# Substitutions at an antibody interface with ribosomal protein bS6

The target was small ribosomal subunit protein bS6 from Elusimicrobiaceae.

Target sequence: MRTYESVLIVKPQLSDGEVGEFVTKAKELITKNGGEVISEEKLGRRKFTHEVNHVRDGFYLYLKFKAEPKFVKVFEDALKLNEKVLRSMTMVAVEVKVKPAPVVAK

Starting antibody Fv, numbered sequentially along each chain: VH: QVQLVQSGAEVKKPGASVKVSCKASGYTSNDYNINWVRQAPGQGLEWIGWIDFDSGRTKYNEKFKGRVTMTRDTSISTAYMELSRLRSDDTAVYYCATGPNELSLYFEYWGQGTLVTVSS VL: DIQMTQSPSSLSASVGDRVTITCKASQNIDITLAWFQQKPGKAPKALIYSADNLESGVPSRFSGSGSGTDFTLTISSLQPEDFATYYCQQTSSYSRTFGQGTKLEIK

Co-folded model of the target and the binder:
């Protein structure tokens, strides 16, 4: 089991309700394959004045989950083959190292 | 809970077309994909293509491109597969298949099959 | 397209036997592989998804394993109702290709 972060860009024409239903289906895909959803965030709609190949208008979604590494391809394939998904990117979550605060001498 | 019911058997002559229907029930929305698969007598399973039931967009196996058309009618929850310029080797049972929703990669639900016989 | 090759094409076995069927993909499909059982005159029945997960209602004597290009379906103790044809299917791409099938017959 490893922790992953996934950013999804879905069609901006989806209503808020439709986005919610889509997120539920994505979470179900994770849990059906033995994963655990940690958090989700609806990052909101993004619009651009012009389209660049790597940047799209869309509704941006974030998911953080634990899963077996082999599942990542299943997740990405399901998203890639779905017409509502404009782009997806799943990465191993970066461990944030918290430096201890300096000890203040009295 | 999802059920797929297909139209009845068809007998066609070479050069004709056939249109098979697949009625879906048990879905709460149009967010699912219908796949079509055929099986010639004594042979294995062959994927023909799929249709996004909501948008009507299709993807076809290159083998059938130019002869197959997939459509759907959202008002009666029915998908259609039409195969034209039939040949004797198109004789097969044609199945529709789907999953619980649009993110499923797997064919959990199958129609009962439609036998299409092409003979002179 | 991704080619799926099953072996053996057929086998004979007795009730109670342990049976293994293999499926090889022409390229890496990770675990996006399903197994189906089909009896004569009937539609295929889904058995396993994502290489090793049993579909609801499938007996525990069925199991799947593998990843990448090499996959195995195992029936631990064959029952009379298990005599059927078995298919693997890759779902890593739009082209949902099937293996050619493995016919399991009574010895």
């Amino acid at each position: 089991m490893r922790t992953y972060e996934s950013v999804l860009i879905v069609k901006p024409q989806l209503s808020d309700g439709e986005v919610g239903e889509f997120v539920t289906k994505a979470k179900e895909l994770i849990t059906k394959n033995g994963g655990e959803v940690i958090s989700e965030e609806k990052l909101g709609r993004r619009k651009f004045t012009h389209e660049v190949n790597h940047v799209r208008d869309g509704f941006y979604l974030y998911l953080k989950f634990k899963a077996e590494p082999k599942f990542v391809k299943v997740f990405e394939d399901a998203l890639k083959l779905n017409e509502k998904v404009l782009r997806s990117m799943t990465m191993v979550a970066v461990e944030v190292k918290v430096k201890p605060a300096p000890v203040v001498a009295k | 809970q999802v059920q797929l019911v297909q139209s009845g058997a068809e007998v066609k002559k070479p050069g004709a077309s056939v249109k098979v229907s697949c009625k879906a029930s048990g879905y709460t929305s149009n967010d699912y994909n219908i796949n079509w698969v055929r099986q010639a007598p004594g042979q294995g399973l062959e994927w023909i293509g799929w249709i996004d039931f909501d948008s009507g967009r299709t993807k076809y196996n290159e083998k059938f491109k130019g002869r197959v058309t997939m459509t759907r009618d959202t008002s009666i929850s029915t998908a259609y597969m039409e195969l034209s310029r039939l040949r004797s080797d198109d004789t097969a049972v044609y199945y529709c298949a789907t999953g619980p929703n649009e993110l499923s990669l797997y064919f959990e639900y199958w129609g009962q099959g439609t036998l299409v016989t092409v003979s002179s | 397209d991704i080619q799926m090759t099953q072996s053996p094409s057929s086998l004979s076995a007795s009730v109670g036997d342990r049976v293994t069927i293999t499926c090889k993909a022409s390229q890496n499909i990770d675990i996006t592989l399903a197994w189906f059982q089909q009896k004569p005159g009937k539609a295929p029945k889904a058995l396993i998804y994502s290489a090793d997960n049993l579909e609801s209602g499938v007996p525990s004597r069925f199991s799947g394993s593998g990843s990448g290009t090499d996959f195995t379906l195992t029936i631990s103790s064959l029952q009379p109702e298990d005599f059927a044809t078995y298919y693997c299917q890759q779902t890593s791409s739009y082209s949902r290709t099937f293996g050619q099938g493995t016919k399991l017959e009574i010895k």

Every structure and every effect on binding described here came from computation, not from experiment.

## The CDR3 loops and the target's helices

Design 1 combined heavy-chain N101R with light-chain S92E, and the probable effect on binding was a large impairment. Heavy-chain Asn101 in CDR-H3 had rested against target Lys25, while light-chain Ser92 in CDR-L3 had hydrogen-bonded to target Asp77. The variant could not be placed reliably. Each substitution may have brought like charges together, arginine beside lysine and glutamate beside aspartate. The starting antibody remained the working design.

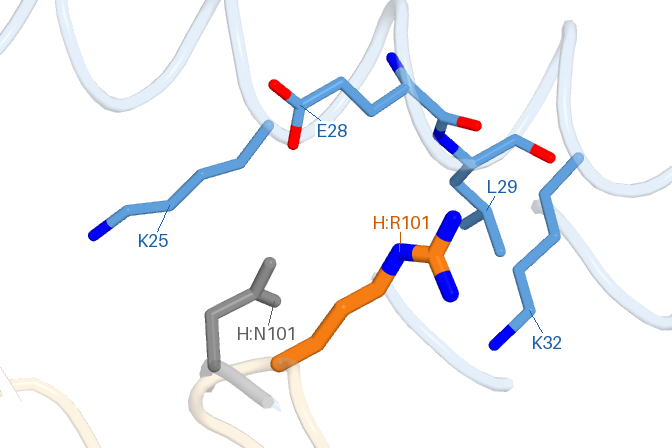
Heavy-chain N101R is laid onto the earlier pose, with the old side chain gray, the new one orange, and target Lys25, Glu28, Leu29 and Lys32 blue. Throughout, dashed lines are the polar contacts of just the one model drawn; the discussion ignores those that don't recur across predictions.

Design 2, with heavy-chain R57K and L103F and light-chain T32N, was predicted to reduce affinity compared with the working design. Heavy-chain Leu103 in CDR-H3 had nestled among target Phe22, Lys25, Ala26 and Asn82. Heavy-chain Arg57 had lain against target Glu83, and light-chain Thr32 against target Val74. A rigid ring may have fitted poorly in the leucine's place, but no dependable structure emerged to test that idea. The substitutions were dropped.

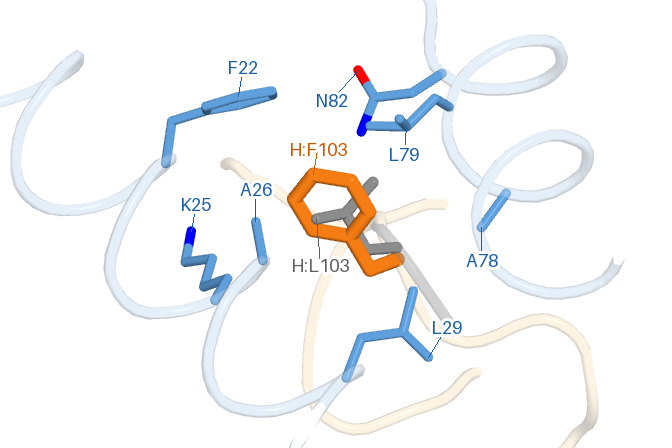
Heavy-chain L103F is shown with target residues including Phe22, Lys25, Ala26 and Asn82.

## CDR-L1 beside target Lys73

Design 3 made light-chain D30G, and the computed call was better binding. Light-chain Asp30 had packed against target Lys73 without forming a salt bridge, and glycine only grazed that lysine. Elsewhere, heavy-chain Glu102 gained packing against target Lys25. The local contacts did not explain the gain, although glycine's backbone freedom may have let the antibody settle differently. This became the working design.

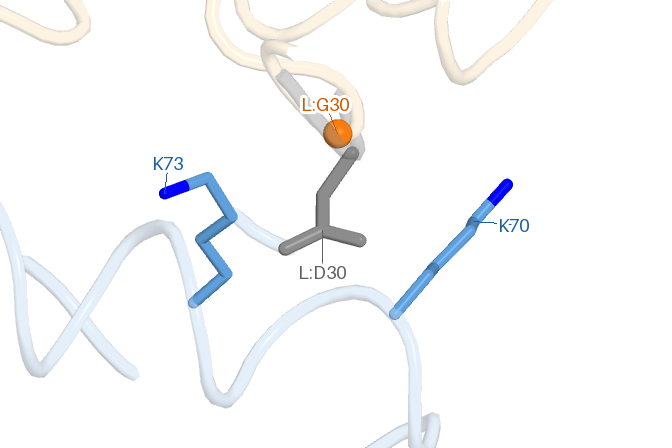
Light-chain D30G is shown with target Lys70 and Lys73.

## CDR-H3 and the surrounding loops

Design 4 joined heavy-chain D52R and L103F with light-chain D52S, and the predicted consequence was weakened binding. In CDR-H2, Arg52 turned a like-charge approach to target Glu83 into a salt bridge. Heavy-chain Phe103 reached target Leu29 and Leu79 but left Asn82, and light-chain Ser52 gave up a salt bridge to target Lys70. Heavy-chain Glu102 also lost its packing on target Phe22 and Lys25 and its backbone hydrogen bond to Asn82. The larger ring may have dislodged its neighbor, which would show how attractive new contacts can cost existing ones. The design was set aside.

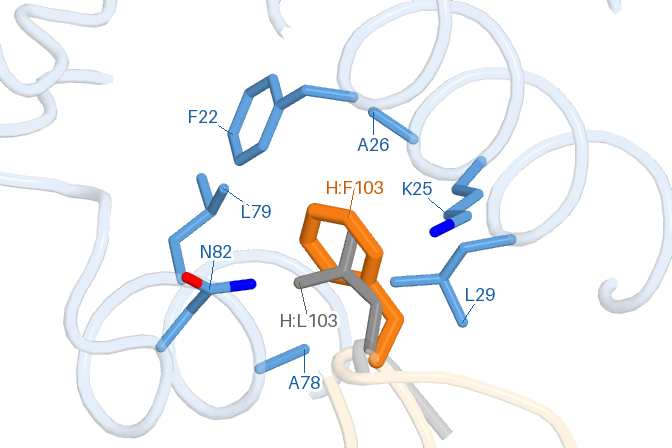
Heavy-chain L103F is shown with target residues including Phe22, Leu29, Leu79 and Asn82.

Design 5 carried heavy-chain N101G and L105F with light-chain S50Q, and our model suggested that they greatly hindered recognition of the target. Heavy-chain Asn101 had touched target Lys25, heavy-chain Leu105 had sat on target Ala78, and light-chain Ser50 in CDR-L2 had hydrogen-bonded to target Asn33. The new binding arrangement was uncertain. Phenylalanine and glutamine may have been too large for these close contacts, or glycine may have loosened CDR-H3. None was kept.

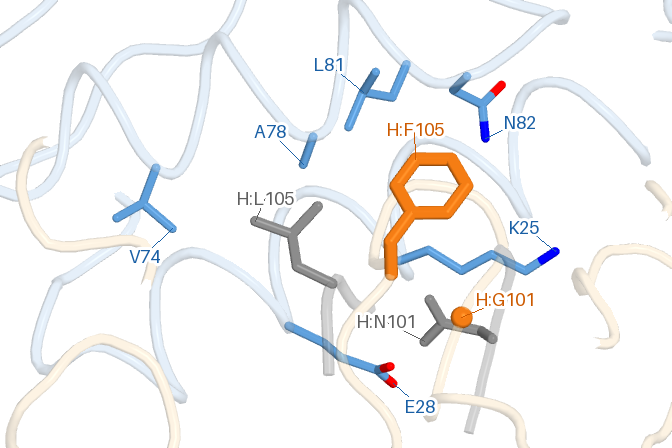
Heavy-chain L105F and N101G are laid onto the earlier pose near target Lys25, Glu28, Ala78 and Leu81.

Design 6 introduced heavy-chain L105Y with light-chain I31D and T91R: a probable severe impairment of binding. Besides heavy-chain Leu105 on target Ala78, the old contacts included light-chain Ile31 on target Lys70 and Val74, and light-chain Thr91 just reaching target Leu81. No trustworthy complex was obtained. Charged or bulkier groups plausibly suited this largely nonpolar stretch poorly, and the working design stood.

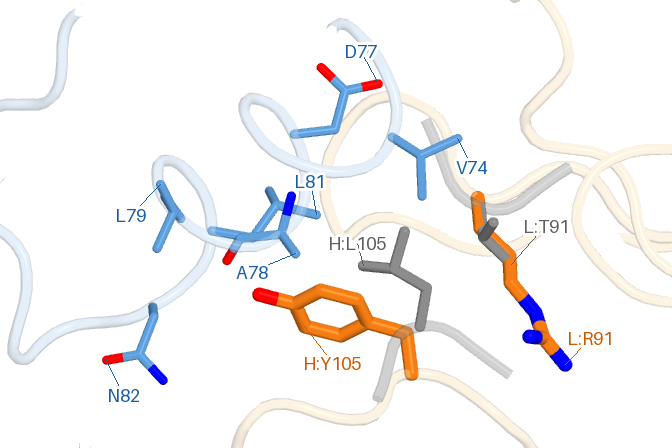
Heavy-chain L105Y and light-chain T91R are laid onto the earlier pose near target Val74, Asp77, Ala78 and Leu81.

Design 7, with heavy-chain N101S and L103I, was predicted to reduce affinity sharply relative to the working design. Both original residues had packed against target Lys25, and the variant found no convincing placement. Isoleucine matches leucine in size but branches nearer the backbone, so shape may have mattered here, though the shorter serine could equally have been responsible. Both were discarded.

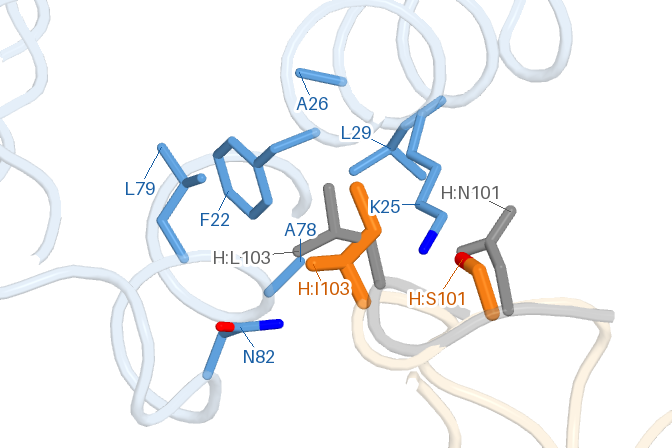
Heavy-chain L103I and N101S are shown with target residues including Phe22, Lys25, Ala26 and Asn82.

## The light chain beside target Asn33 and Lys73

Design 8 made light-chain N53L in CDR-L2, and the modelled call was better binding. The asparagine had only brushed target Asn33, whereas leucine packed against it. Light-chain Thr32 also traded packing on target Val74 for a hydrogen bond to Asp77. Even a polar target residue offers surface to pack against, and leucine probably covered it more fully. L53 joined G30 in the light chain of the working design.

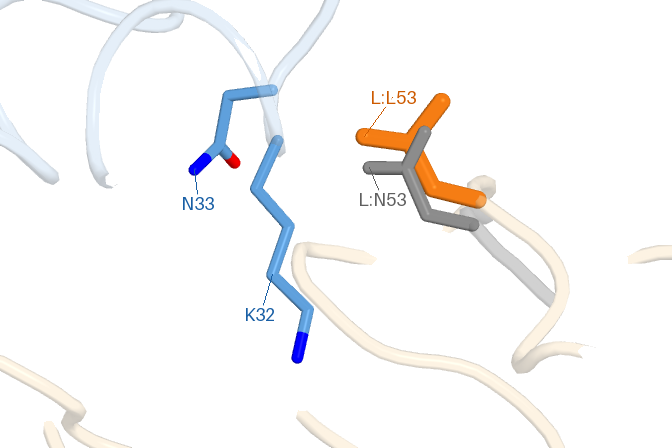
Light-chain N53L is shown with target Lys32 and Asn33.

Design 9 made light-chain I29E in CDR-L1, and the expected consequence was much weaker binding. The isoleucine had scarcely met target Lys73, and the variant's position on the target was unresolved, so contacts explained little. A hydrophobic residue here commonly points inward to anchor CDR-L1, and a charge may have upset the loop. Isoleucine stayed.

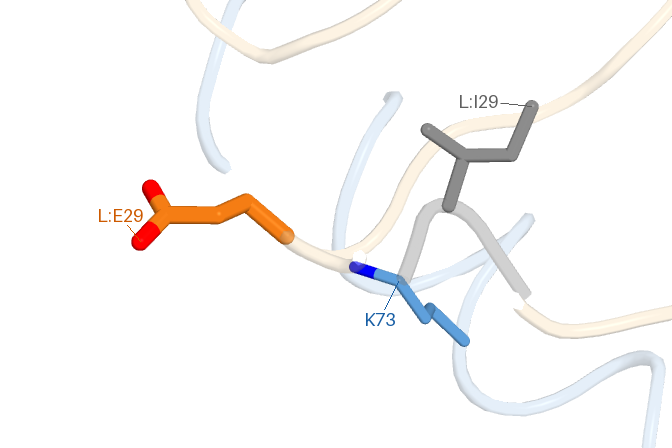
Light-chain I29E is laid onto the earlier pose beside target Lys73.

## CDR-H1 and CDR-H2 at the target's Glu83–Lys84 loop

Design 10 paired heavy-chain D52K and S55K, and our model suggested that they strongly hindered recognition. Heavy-chain Lys52 replaced a like-charge approach to target Glu83 with packing, but formed no salt bridge. Heavy-chain Lys55 lost the serine's hydrogen bond to that glutamate and found no lasting partner. Among other shifts, heavy-chain Glu102 lost its backbone hydrogen bond to target Asn82, and light-chain Thr32 its bond to target Asp77. Opposite charge alone was apparently not enough without suitable geometry. Neither lysine was retained.

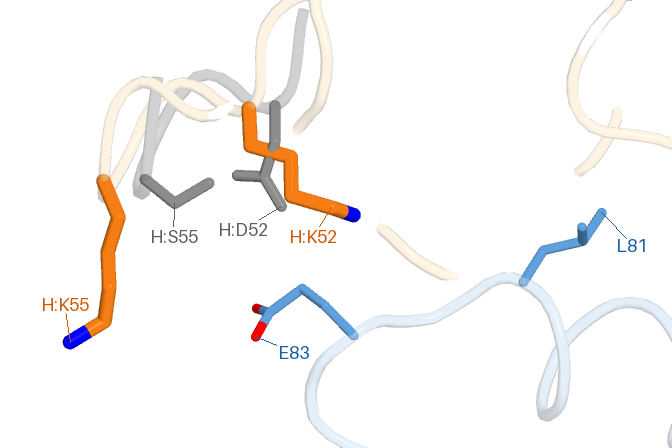
Heavy-chain D52K and S55K are shown with target Leu81 and Glu83.

Design 11 combined heavy-chain D31W with light-chain Y49F: a probable impairment of binding. In CDR-H1, tryptophan exchanged the aspartate's salt bridges to target Lys25 and Lys84 for broad packing on those lysines and on Leu14, Glu18 and Phe22. Heavy-chain Asp54 gained a salt bridge to target Lys84, but heavy-chain Glu102 lost its own to target Lys25. In the light-chain framework, Phe49 still lay against target Lys32 but lacked the hydroxyl that had bonded to its backbone. The added packing seemingly did not repay the polar losses, and the working design was unchanged.

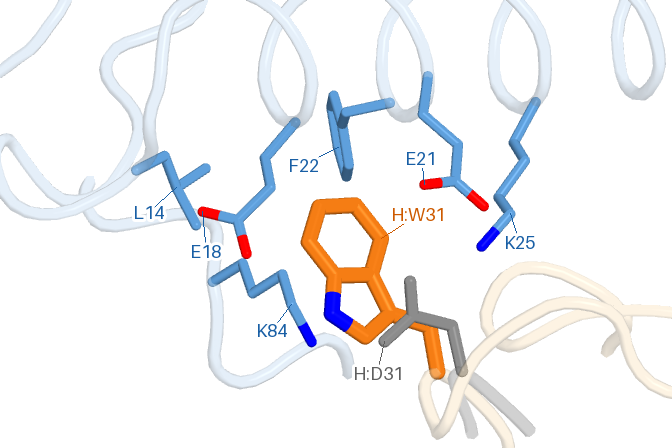
Heavy-chain D31W is shown with target Leu14, Glu18, Glu21, Phe22, Lys25 and Lys84.

## Polar contacts at target Asp77 and Lys84

Design 12, with heavy-chain P100A and light-chain N28D and T32N, was predicted to enhance affinity over the working design. In CDR-L1, Asn32 kept the hydrogen bond to target Asp77 and added packing on Val74, while light-chain Asp28 remained at the fringe of target Lys73. Heavy-chain position 100 had no stable target contact before or after. Further along CDR-H3, however, Leu103 reached target Ala78 and Tyr106 gained packing and a hydrogen bond with target Lys32. Contacts from heavy-chain Leu105 to target Asp77 and light-chain Ser92 to target Lys73 were lost.

Removing proline may have let CDR-H3 adjust, but no substitution could be credited alone, and T32N had also appeared in the unfavorable design 2. All three were carried forward.

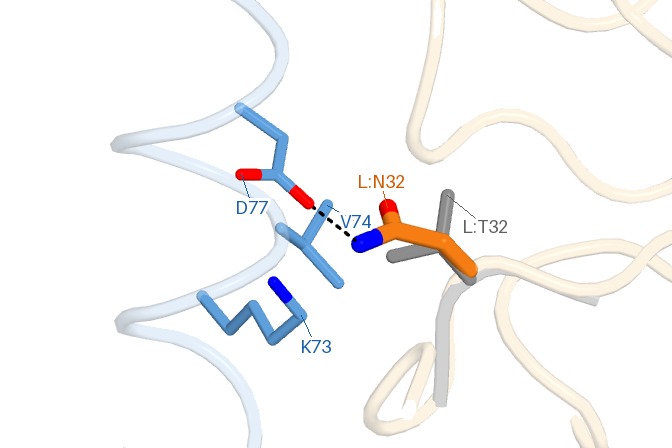
Light-chain T32N is shown with target Lys73, Val74 and Asp77.

Design 13 paired heavy-chain D31S with light-chain D52S, and the computed call was better binding. Heavy-chain Ser31 surrendered salt bridges to target Lys25 and Lys84, but hydrogen-bonded to Lys84 and removed a negative charge from beside target Glu21. Light-chain position 52 no longer had a persistent target contact with either side chain, while light-chain Ser67 gained packing and a hydrogen bond with target Lys70. A small neutral residue may have suited the mixed charges facing CDR-H1, although its effect was not isolated. Both serines entered the working design.

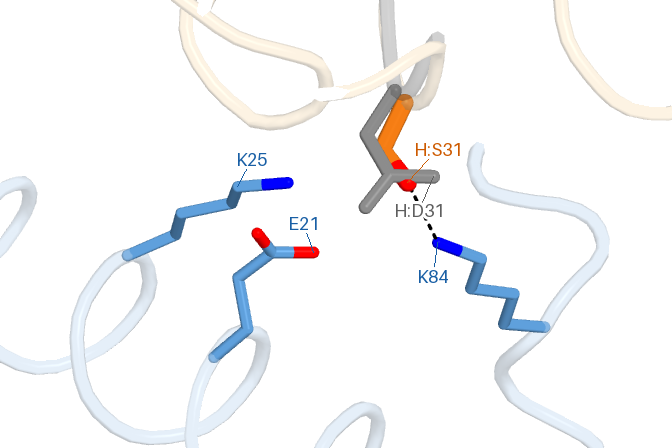
Heavy-chain D31S is shown with target Glu21, Lys25 and Lys84.

## Around target Val74 and Lys32

Design 14 brought together heavy-chain D52K and light-chain I31E and L53G, and the predicted consequence was greatly weakened binding. Light-chain Glu31 kept contact with target Lys70 but lost Val74, and light-chain Gly53 gave up the packing on target Asn33. Heavy-chain Lys52 again touched target Glu83 without a salt bridge. Lost light-chain packing was a plausible cause, consistent with design 8. The substitutions were not adopted.

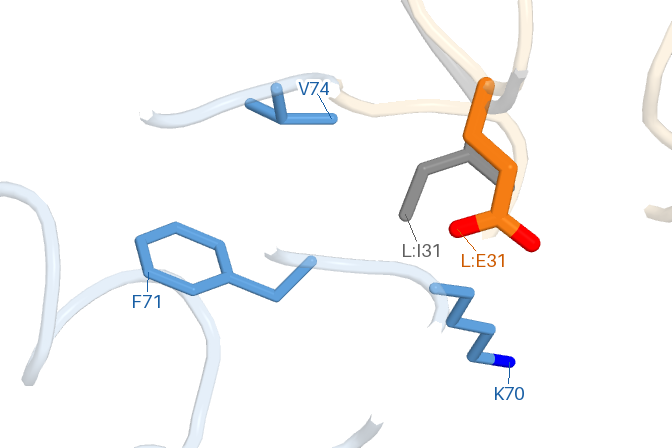
Light-chain I31E is shown with target Lys70, Phe71 and Val74.

Design 15 made light-chain Y49D, and our model suggested that it hindered recognition. The framework tyrosine had packed against target Lys32 and hydrogen-bonded to its backbone. Aspartate formed a salt bridge instead, while heavy-chain Glu108 lost its bridge to the same lysine. The antibody thus appeared to swap one ion pair for another at the cost of the tyrosine's contacts. Tyrosine was retained.

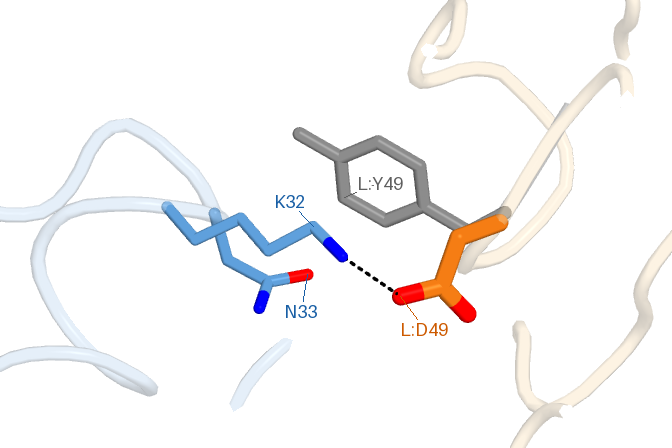
Light-chain Y49D is shown with target Lys32 and Asn33.

Design 16 combined heavy-chain S104D with light-chain N32W: a probable large impairment of binding. Heavy-chain Ser104 in CDR-H3 had only skimmed target Lys32, whereas light-chain Asn32 had engaged target Val74 and Asp77. The variant gave no reliable complex. Tryptophan may have overfilled a site that accommodated threonine and asparagine, though the added charge could also have contributed. Neither was carried forward.

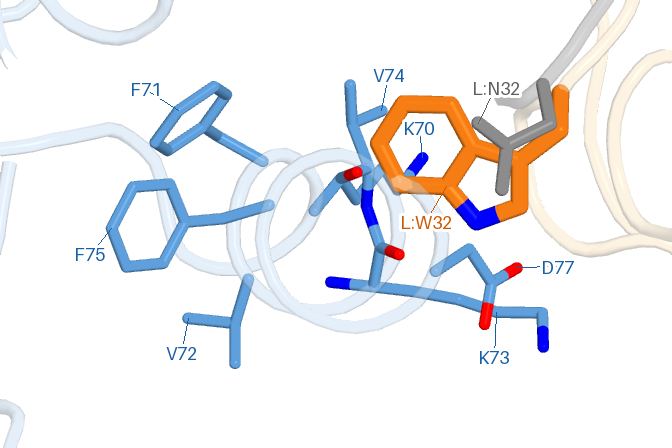
Light-chain N32W is laid onto the earlier pose near target Lys70, Lys73, Val74 and Asp77.

## The whole interface

Design 13 was the best overall, with predicted binding far better than that of the starting antibody. It carried heavy-chain D31S and P100A, and light-chain N28D, D30G, T32N, D52S and N53L. Its interface was modelled with confidence.

Final sequence: VH: QVQLVQSGAEVKKPGASVKVSCKASGYTSNSYNINWVRQAPGQGLEWIGWIDFDSGRTKYNEKFKGRVTMTRDTSISTAYMELSRLRSDDTAVYYCATGANELSLYFEYWGQGTLVTVSS VL: DIQMTQSPSSLSASVGDRVTITCKASQDIGINLAWFQQKPGKAPKALIYSASLLESGVPSRFSGSGSGTDFTLTISSLQPEDFATYYCQQTSSYSRTFGQGTKLEIK

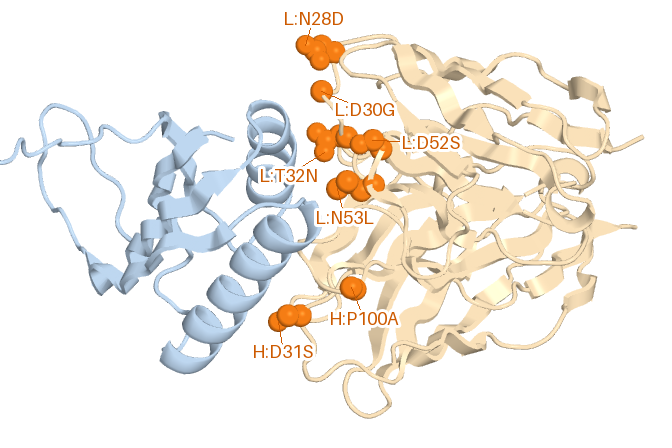
The final complex is shown with the target pale blue, the antibody pale orange, and side chains that differ from the start as orange spheres.

The predictions favored a binder centered on CDR-H3. Heavy-chain Glu102 supplied an acid between target Lys25 and Lys84, heavy-chain Leu103 fitted among target Phe22, Ala26, Ala78 and Leu79, and heavy-chain Leu105 covered target Ala78. Designs replacing either leucine or heavy-chain Asn101 always fared worse, though always with other substitutions present. Target Lys32 was held by heavy-chain Tyr106 and Glu108 and by light-chain Tyr49, which used both its ring and its hydroxyl.

On the light chain, the clearest preferences came from single substitutions: isoleucine over glutamate at 29, glycine over aspartate at 30, tyrosine over aspartate at 49, and leucine over asparagine at 53. Combined substitutions pointed more tentatively to nonpolar light-chain Ile31 against target Val74, compact polar residues at light-chain 32 and 92 for target Asp77, and a small neutral residue at heavy-chain 31.

The predictions disfavored designs that put aromatic bulk in place of the CDR-H3 leucines, charge in place of the CDR-L1 isoleucines, or a basic residue at heavy-chain 52, despite the nearby target Glu83. They favored modest additions that left heavy-chain Glu102 and Leu103 seated, so any new contact is best weighed against those it displaces.